The starting design is a 74-residue helical minibinder that lies across a mostly helical face of an anti-sigma factor from Peptoniphilus.

Target sequence: MDTLKYQIPNDAKYFSTVRLMLSGILNILNRDIEEIEDLKMAVTETLNICHKLGEDDHIDLVFEIEEAKNIKIYVSEINEEKLDASEDLSLAKTIIDCLVDESHFDGNKFILSKKL

Starting design: SSEAELELQKDVMISLLKKHLEETQSQTPEGGAEYIERQLESLRNSPKLKDIMQDFISNPENKKLFDEELAKAQ

Predicted complex (target, then binder):
């Protein structure tokens, strides 16, 4: 189990740094381009949710990598009730749910999982 | 044909996704329109686009919007 932690300001100009980090991780794990782009898109939509809801001035990401099993990405903080009430974020949630294998909330941490 | 109908529905869904991505990702430094077009091309060639479309239209308000856009495309 390898763990990487990354924090950015809650500002869209830094979202590309998360995408670059994710590309690096998934290339190390020998994932194909479609898997990389799908997960990058799902994480980008998650960051857009963080930005829109504005819970914090920073976004915290934790990448948990279990080689040959899964990658889990913890994104905090996202308020589940505010997300569910936001009709303008429903398409973002649909994109996430369709591009990852599983997602759920643990408190204010949103967790995305993809099988490797 | 049903194949032609599905392709038209995919075109409508791609159009709606483009509007969404333009609204949410226009602020990124990755060249904006070109990055969005690469994302849309990836989705167009993926079976996951149908999953996105079906989930989107499962909401009645979204289905109404989708049907309106589909009618315009015909």
């Amino acid at each position: 189990m390898d763990t990487l932690k990354y924090q950015i300001p809650n500002d869209a100009k830094y979202f590309s740094t998360v995408r670059l980090m994710l590309s690096g991780i998934l290339n190390i794990l020998n994932r194909d381009i479609e898997e990389i782009e799908d997960l990058k898109m799902a994480v980008t939509e998650t960051l857009n949710i963080c930005h829109k809801l504005g819970e914090d001035d920073h976004i915290d990401l934790v990448f948990e990598i279990e080689e040959a099993k899964n990658i889990k990405i913890y994104v905090s903080e996202i308020n589940e009730e505010k997300l569910d009430a936001s009709e303008d974020l429903s398409l973002a949630k649909t994109i996430i749910d369709c591009l990852v294998d599983e997602s759920h909330f643990d408190g204010n941490k949103f967790i995305l999982s993809k099988k490797l | 044909s049903s194949e032609a109908e599905l392709e038209l529905q995919k075109d409508v869904m791609i159009s709606l996704l483009k509007k969404h991505l333009e609204e949410t990702q226009s602020q990124t430094p990755e060249g904006g329109a070109e990055y969005i077009e690469r994302q849309l091309e990836s989705l167009r060639n993926s079976p996951k686009l149908k999953d996105i479309m079906q989930d989107f239209i499962s909401n009645p308000e979204n289905k109404k919007l989708f049907d309106e856009e589909l009618a315009k495309a015909q």

On the binder's first helix, Leu17 rests against target Leu91 and Ile95, His20 and Gln25 hydrogen-bond to target Glu45, and Thr24 to target Asn48. The second helix covers target Met41. On the third, Lys48 forms a salt bridge with target Asp38, Ile52 meets target Cys98, and Asp55 hydrogen-bonds to target Thr94. All structures and changes in binding described here come from computation, not experiment.

Problem: What does Leu21Glu/Glu30Asp/Ile52Leu do to the starting design?

Solution: Predicted binding is reduced. Binder Glu21 brings a negative charge close to target Glu45, the shorter Asp30 leaves target Ser16, and Leu52 touches target Ile95 as well as Cys98 in a shifted pose. Charge repulsion is a plausible cause, though the three swaps cannot be separated.

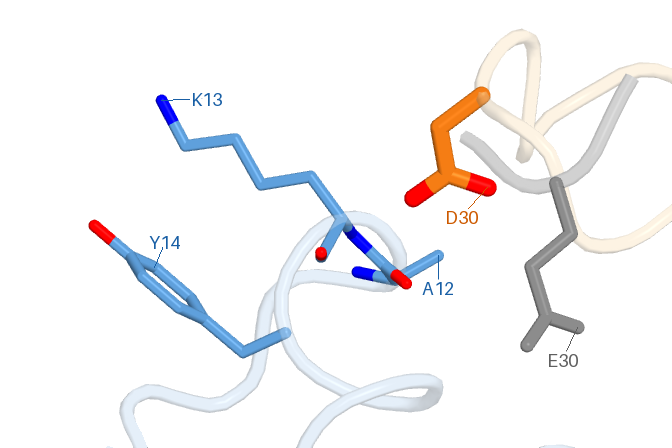
Glu30Asp near target Ala12, Lys13 and Tyr14, with the old binder laid onto the new pose, the old side chain gray, the new one orange and target residues blue. Only one of the repeated predictions is pictured each time, with dashes for its possible hydrogen bonds; the text counts only contacts that most of the models share.

Problem: How does Leu21Ile fare on the first helix?

Solution: The modelled interaction gets weaker. Leucine only grazes target Glu45, whereas isoleucine leans on target Met41, and binder Thr24 loses its packing against target Asn48. Branching next to the backbone may suit this helical position less well.

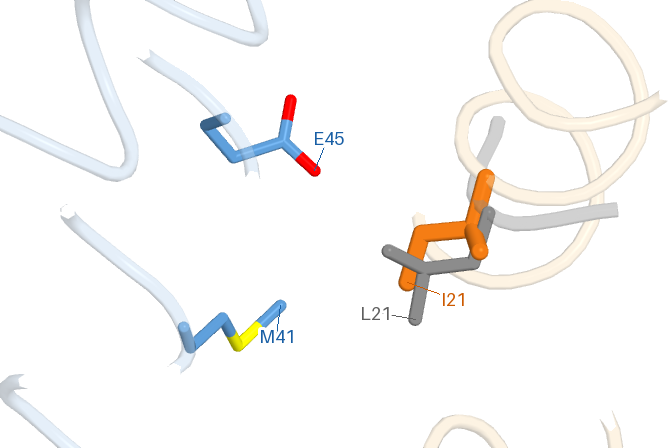
Leu21Ile beside target Met41 and Glu45.

Problem: What follows from Lys48Trp on the third helix?

Solution: The swap is predicted to be strongly deleterious. Tryptophan lies against target Cys98 but gives up the salt bridge to target Asp38. The binder shifts and sheds contacts with target Lys13, Arg19 and Asn48, suggesting that the lysine helps position it.

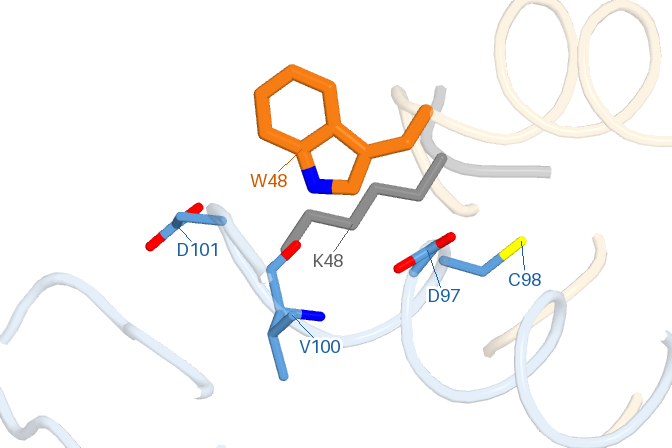
Lys48Trp with target Asp97, Cys98, Val100 and Asp101, the old binder laid onto the new pose.

Problem: What happens with His20Leu/Glu30Trp/Asp55Gln?

Solution: Predicted binding falls sharply. Binder Leu20 still touches target Leu91 but cannot hydrogen-bond to target Glu45, and Gln55 trades the bond to target Thr94 for contact with Cys98. In the altered pose, binder Trp30 meets target Lys13. The lost hydrogen bonds may matter, but no single swap can be blamed.

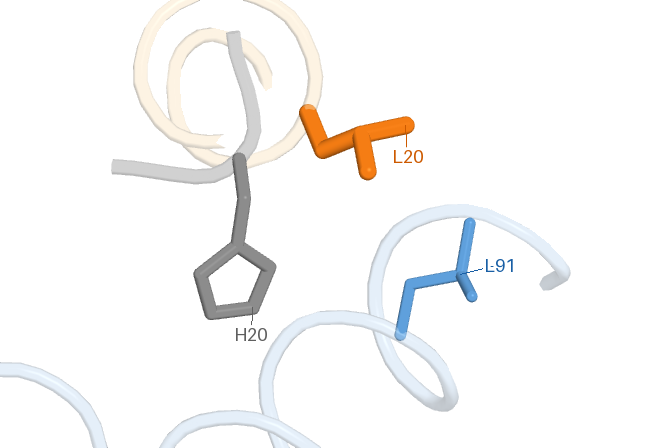
His20Leu next to target Leu91, the old binder laid onto the new pose.

Problem: How does the third helix respond to Asp55Tyr?

Solution: This mutant has a weaker modelled interaction. The ring spans target Thr94 and Cys98 without aspartate's hydrogen bond, and binder Thr24 no longer nestles against target Asn48.

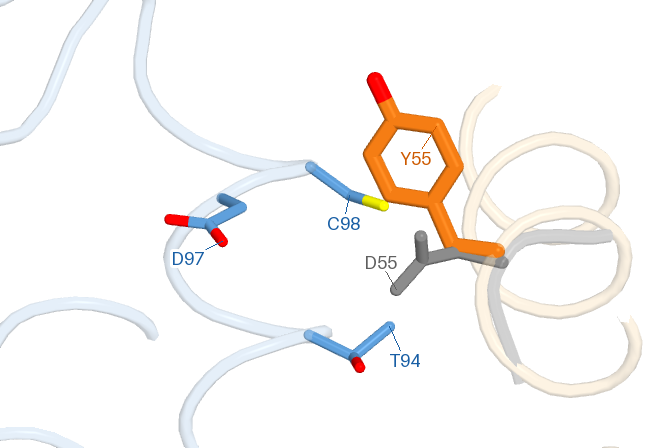
Asp55Tyr among target Thr94, Asp97 and Cys98.

Problem: And Asp55Leu at the same position?

Solution: It is predicted to be neutral, so the starting design stays. Leucine also forgoes the hydrogen bond and touches target Thr94 and Cys98. That bond therefore seems replaceable, and tyrosine's difficulty may be its bulk.

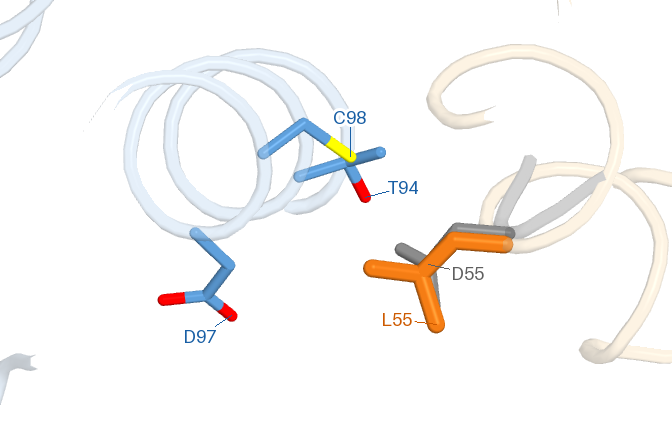
Asp55Leu among target Thr94, Asp97 and Cys98.

Problem: What is the effect of Met13Phe/Thr24Ala/Met53Leu?

Solution: Predicted binding is greatly reduced, and the mutant cannot be placed reliably on the target. Alanine lacks the hydroxyl that binder Thr24 offers target Asn48. Beforehand, binder Met13 only brushes target Leu91 and Met53 has no consistent partner, but either swap could still contribute.

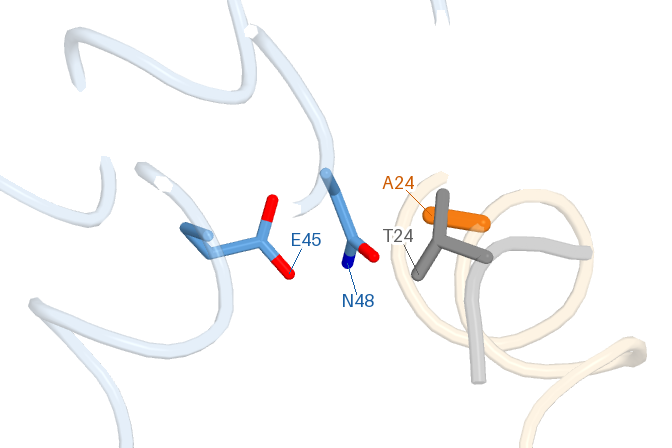
Thr24Ala with target Glu45 and Asn48.

Problem: Where does Leu17Ile/Glu30Gln/Lys48Leu lead?

Solution: The modelled interaction gets much weaker, with no trustworthy pose from which to read new contacts. Binder Leu48 cannot form a salt bridge with target Asp38, and Ile17 reshapes a side chain that fitted against target Leu91 and Ile95. Their effects cannot be separated from that of Gln30.

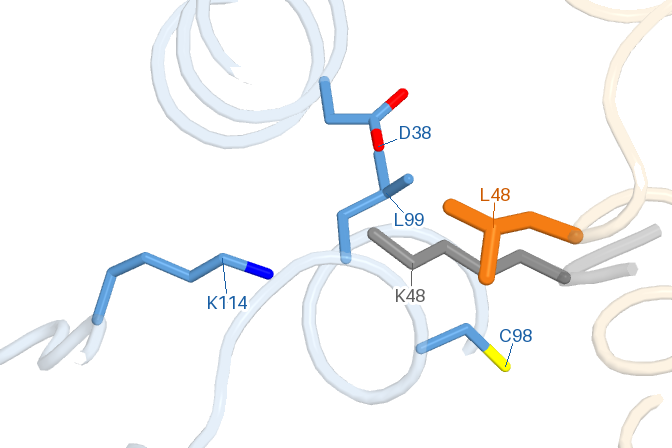
Lys48Leu with target Asp38, Cys98, Leu99 and Lys114.

Problem: What does Ile52Ser do on the third helix?

Solution: Predicted binding is greatly improved, making this the best design so far. Isoleucine presses against target Cys98, while the small serine only skims that area. The binder resettles: Leu17 gains target Thr94, Leu21 reaches target Ile95, and His20 adds a hydrogen bond to target Asp88, although packing on target Lys13, Arg19 and Asn48 is lost. Removing bulk probably allows a better fit elsewhere.

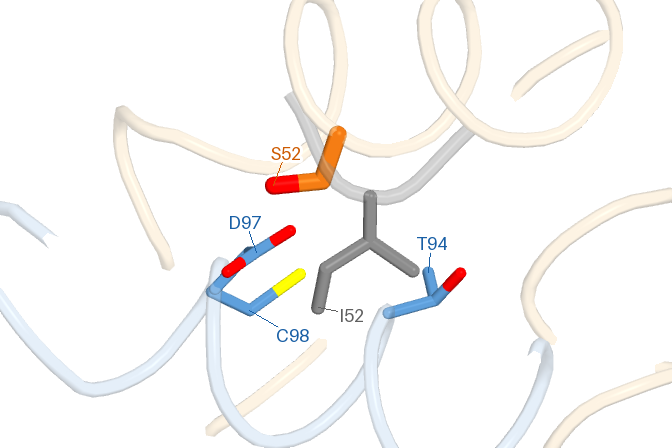
Ile52Ser by target Thr94, Asp97 and Cys98, the old binder laid onto the new pose.

Problem: With Ser52 carried forward, what comes of the loop swap Asn59Lys?

Solution: Predicted binding is essentially unchanged, and the swap is not kept. Lysine rests on target Asp84, which asparagine hardly reaches, but no salt bridge appears. Binder Glu61 replaces Leu65 against target Glu87, perhaps an even trade.

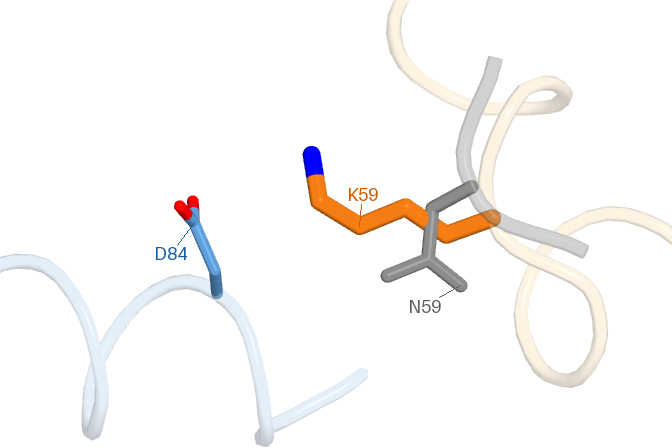
Asn59Lys near target Asp84.

Problem: How does Leu17Trp/His20Tyr/Leu43Ile compare with the best design so far?

Solution: The combination is predicted to be highly deleterious. Binder Trp17 and Ile43 keep their predecessors' partners, and Trp17 adds a hydrogen bond to target Thr94. Binder Tyr20 still bonds to target Glu45 but no longer to Asp88, while Leu21 and Leu49 lose target Met41 and Cys98, respectively. Two larger rings may crowd the interface, though the contacts do not fully explain so large a drop.

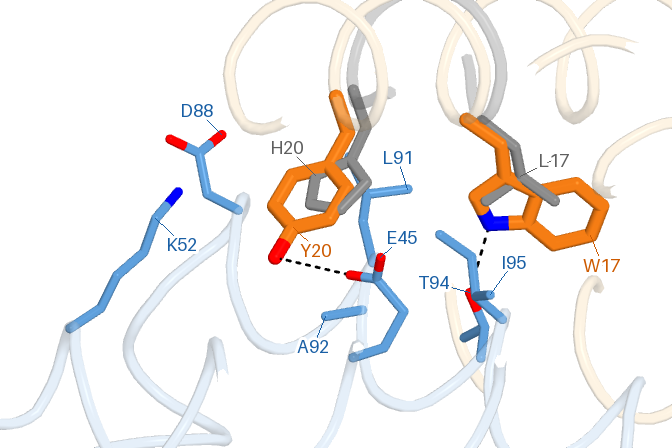
His20Tyr and Leu17Trp with target Glu45, Asp88, Leu91, Thr94 and Ile95.

Problem: What about Lys48Val?

Solution: The modelled interaction is far weaker, and no dependable pose emerges. In the Ser52 design, binder Lys48 hydrogen-bonds to the backbone of target Asp97, Val100 and Asp101. Valine has neither the reach nor the amino group. Together with the tryptophan mutant, this suggests that a long, charged side chain matters in both poses.

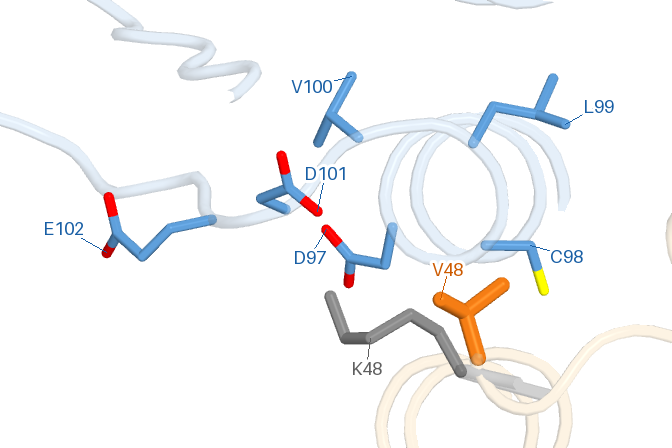
Lys48Val, laid onto the earlier design's pose, with target residues Asp97 through Glu102.

Problem: What results from Gln25Tyr/Ser26Ala/Gly32Ser?

Solution: The modelled interaction gets stronger, and all three swaps join Ser52 in the best design so far. Binder Gln25 has no steady partner in the Ser52 pose, whereas Tyr25 lies across target Met41, Thr44 and Glu45 and hydrogen-bonds to Glu45 and Asn48. Binder Thr24 and Tyr35 gain bonds to target Lys52 and Glu37, respectively. The new tyrosine is the likeliest contributor, but Ala26 and Ser32, which make no lasting target contact, could help shape the loop.

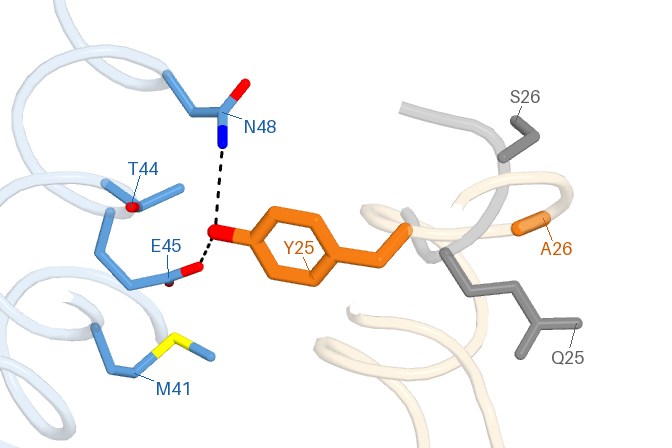
Gln25Tyr and Ser26Ala with target Met41, Thr44, Glu45 and Asn48.

Problem: On this background, how does Leu49Tyr fare in the third helix?

Solution: Predicted binding is reduced. Either side chain touches target Cys98, but in the mutant, binder Leu17 loses target Leu91 and Thr94, and His20 loses its bond to target Asp88. The larger ring may disturb how the first helix sits.

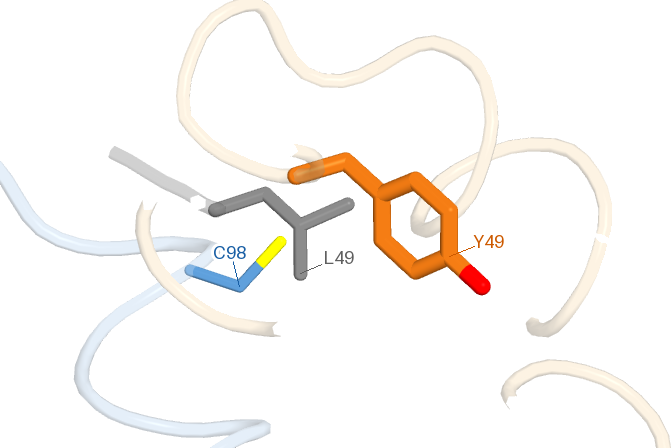
Leu49Tyr next to target Cys98.

Problem: What does Thr24Tyr change on the first helix?

Solution: The swap is predicted to be deleterious. A hydrogen bond to target Lys52 gives way to packing against target Asn48, and binder Tyr25 loses both its bond to that asparagine and its packing on target Glu45. The neighbouring rings may compete for space.

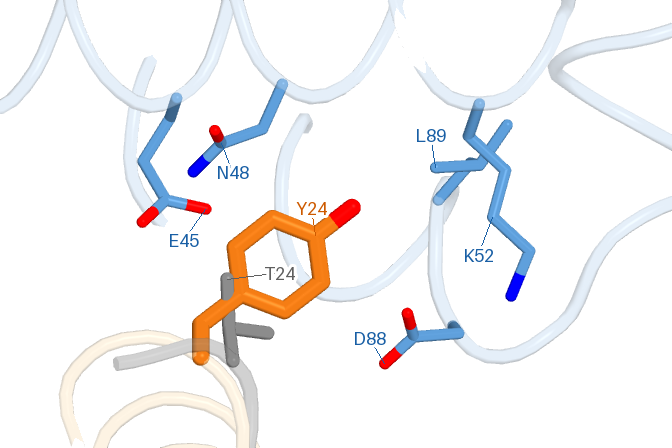
Thr24Tyr with target Glu45, Asn48, Lys52, Asp88 and Leu89.

Problem: How does Leu17Ile/Thr24Phe/Glu61Leu turn out?

Solution: Predicted binding drops steeply. Binder Leu61 removes a negative charge near target Glu87, but Ile17 keeps only target Ile95 among leucine's partners. Binder Phe24 touches target Asn48, Lys52 and Leu89 without threonine's hydrogen bond, and the bonds from His20 to target Asp88 and Tyr25 to target Asn48 disappear. Together, these losses apparently outweigh any relief of repulsion.

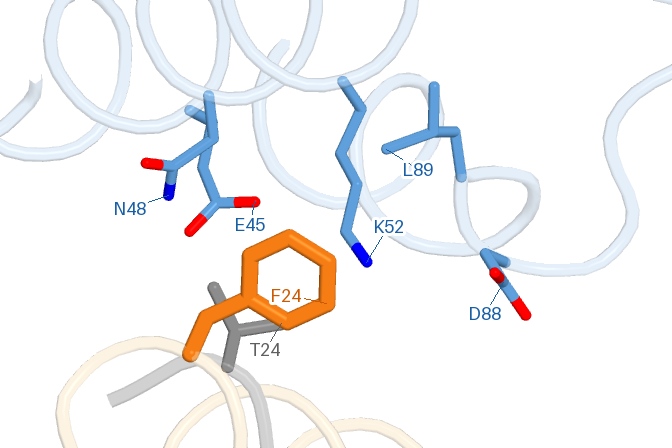
Thr24Phe with target Glu45, Asn48, Lys52, Asp88 and Leu89.

Problem: What is the effect of Leu21Trp?

Solution: The modelled interaction weakens. Tryptophan keeps target Ile95 and adds Met41, but on the binder's second helix, Gln39 leaves that methionine, and Tyr35 and Ser42 lose hydrogen bonds to target Glu37 and Asp38. The ring seems to gain its contact at its neighbours' expense.

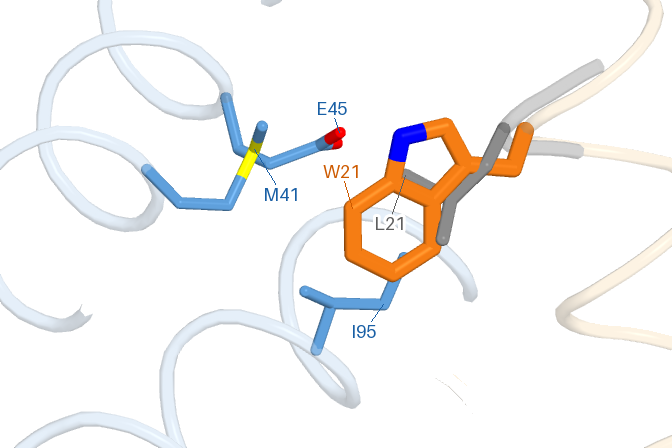
Leu21Trp among target Met41, Glu45 and Ile95.

The best design overall carries Gln25Tyr/Ser26Ala/Gly32Ser/Ile52Ser, with a confidently modelled interface and predicted binding far stronger than at the start.

Final design: SSEAELELQKDVMISLLKKHLEETYAQTPEGSAEYIERQLESLRNSPKLKDSMQDFISNPENKKLFDEELAKAQ

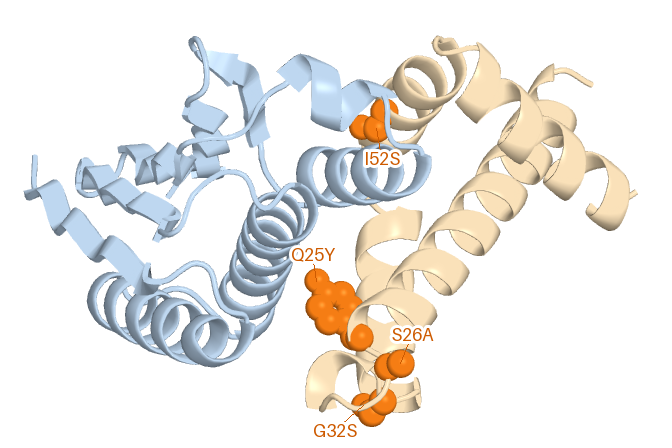
The whole final complex, with the target pale blue, the binder pale orange and side chains that differ from the start as orange spheres.

The predictions favor a binder that covers the target's hydrophobic stretch of Leu91, Ile95, Cys98 and Leu99 with leucines at binder positions 17, 21, 43 and 49, and keeps position 52 small, as serine. Around this patch they favor well-placed hydrogen bonds: from binder His20 to target Glu45 and Asp88, from Thr24 to target Lys52, and from the long Lys48 to the target backbone at Asp97, Val100 and Asp101. Binder Tyr25, tested only alongside Ala26 and Ser32, supplies both a ring to lie on target Met41 and hydrogen bonds to Glu45 and Asn48.

The predictions disfavor replacing binder Lys48, exchanging Leu21 even for isoleucine, or placing large aromatic side chains at binder positions 21, 24, 49 or 55. Against this target, a bigger side chain often finds a local contact while costing others across the interface.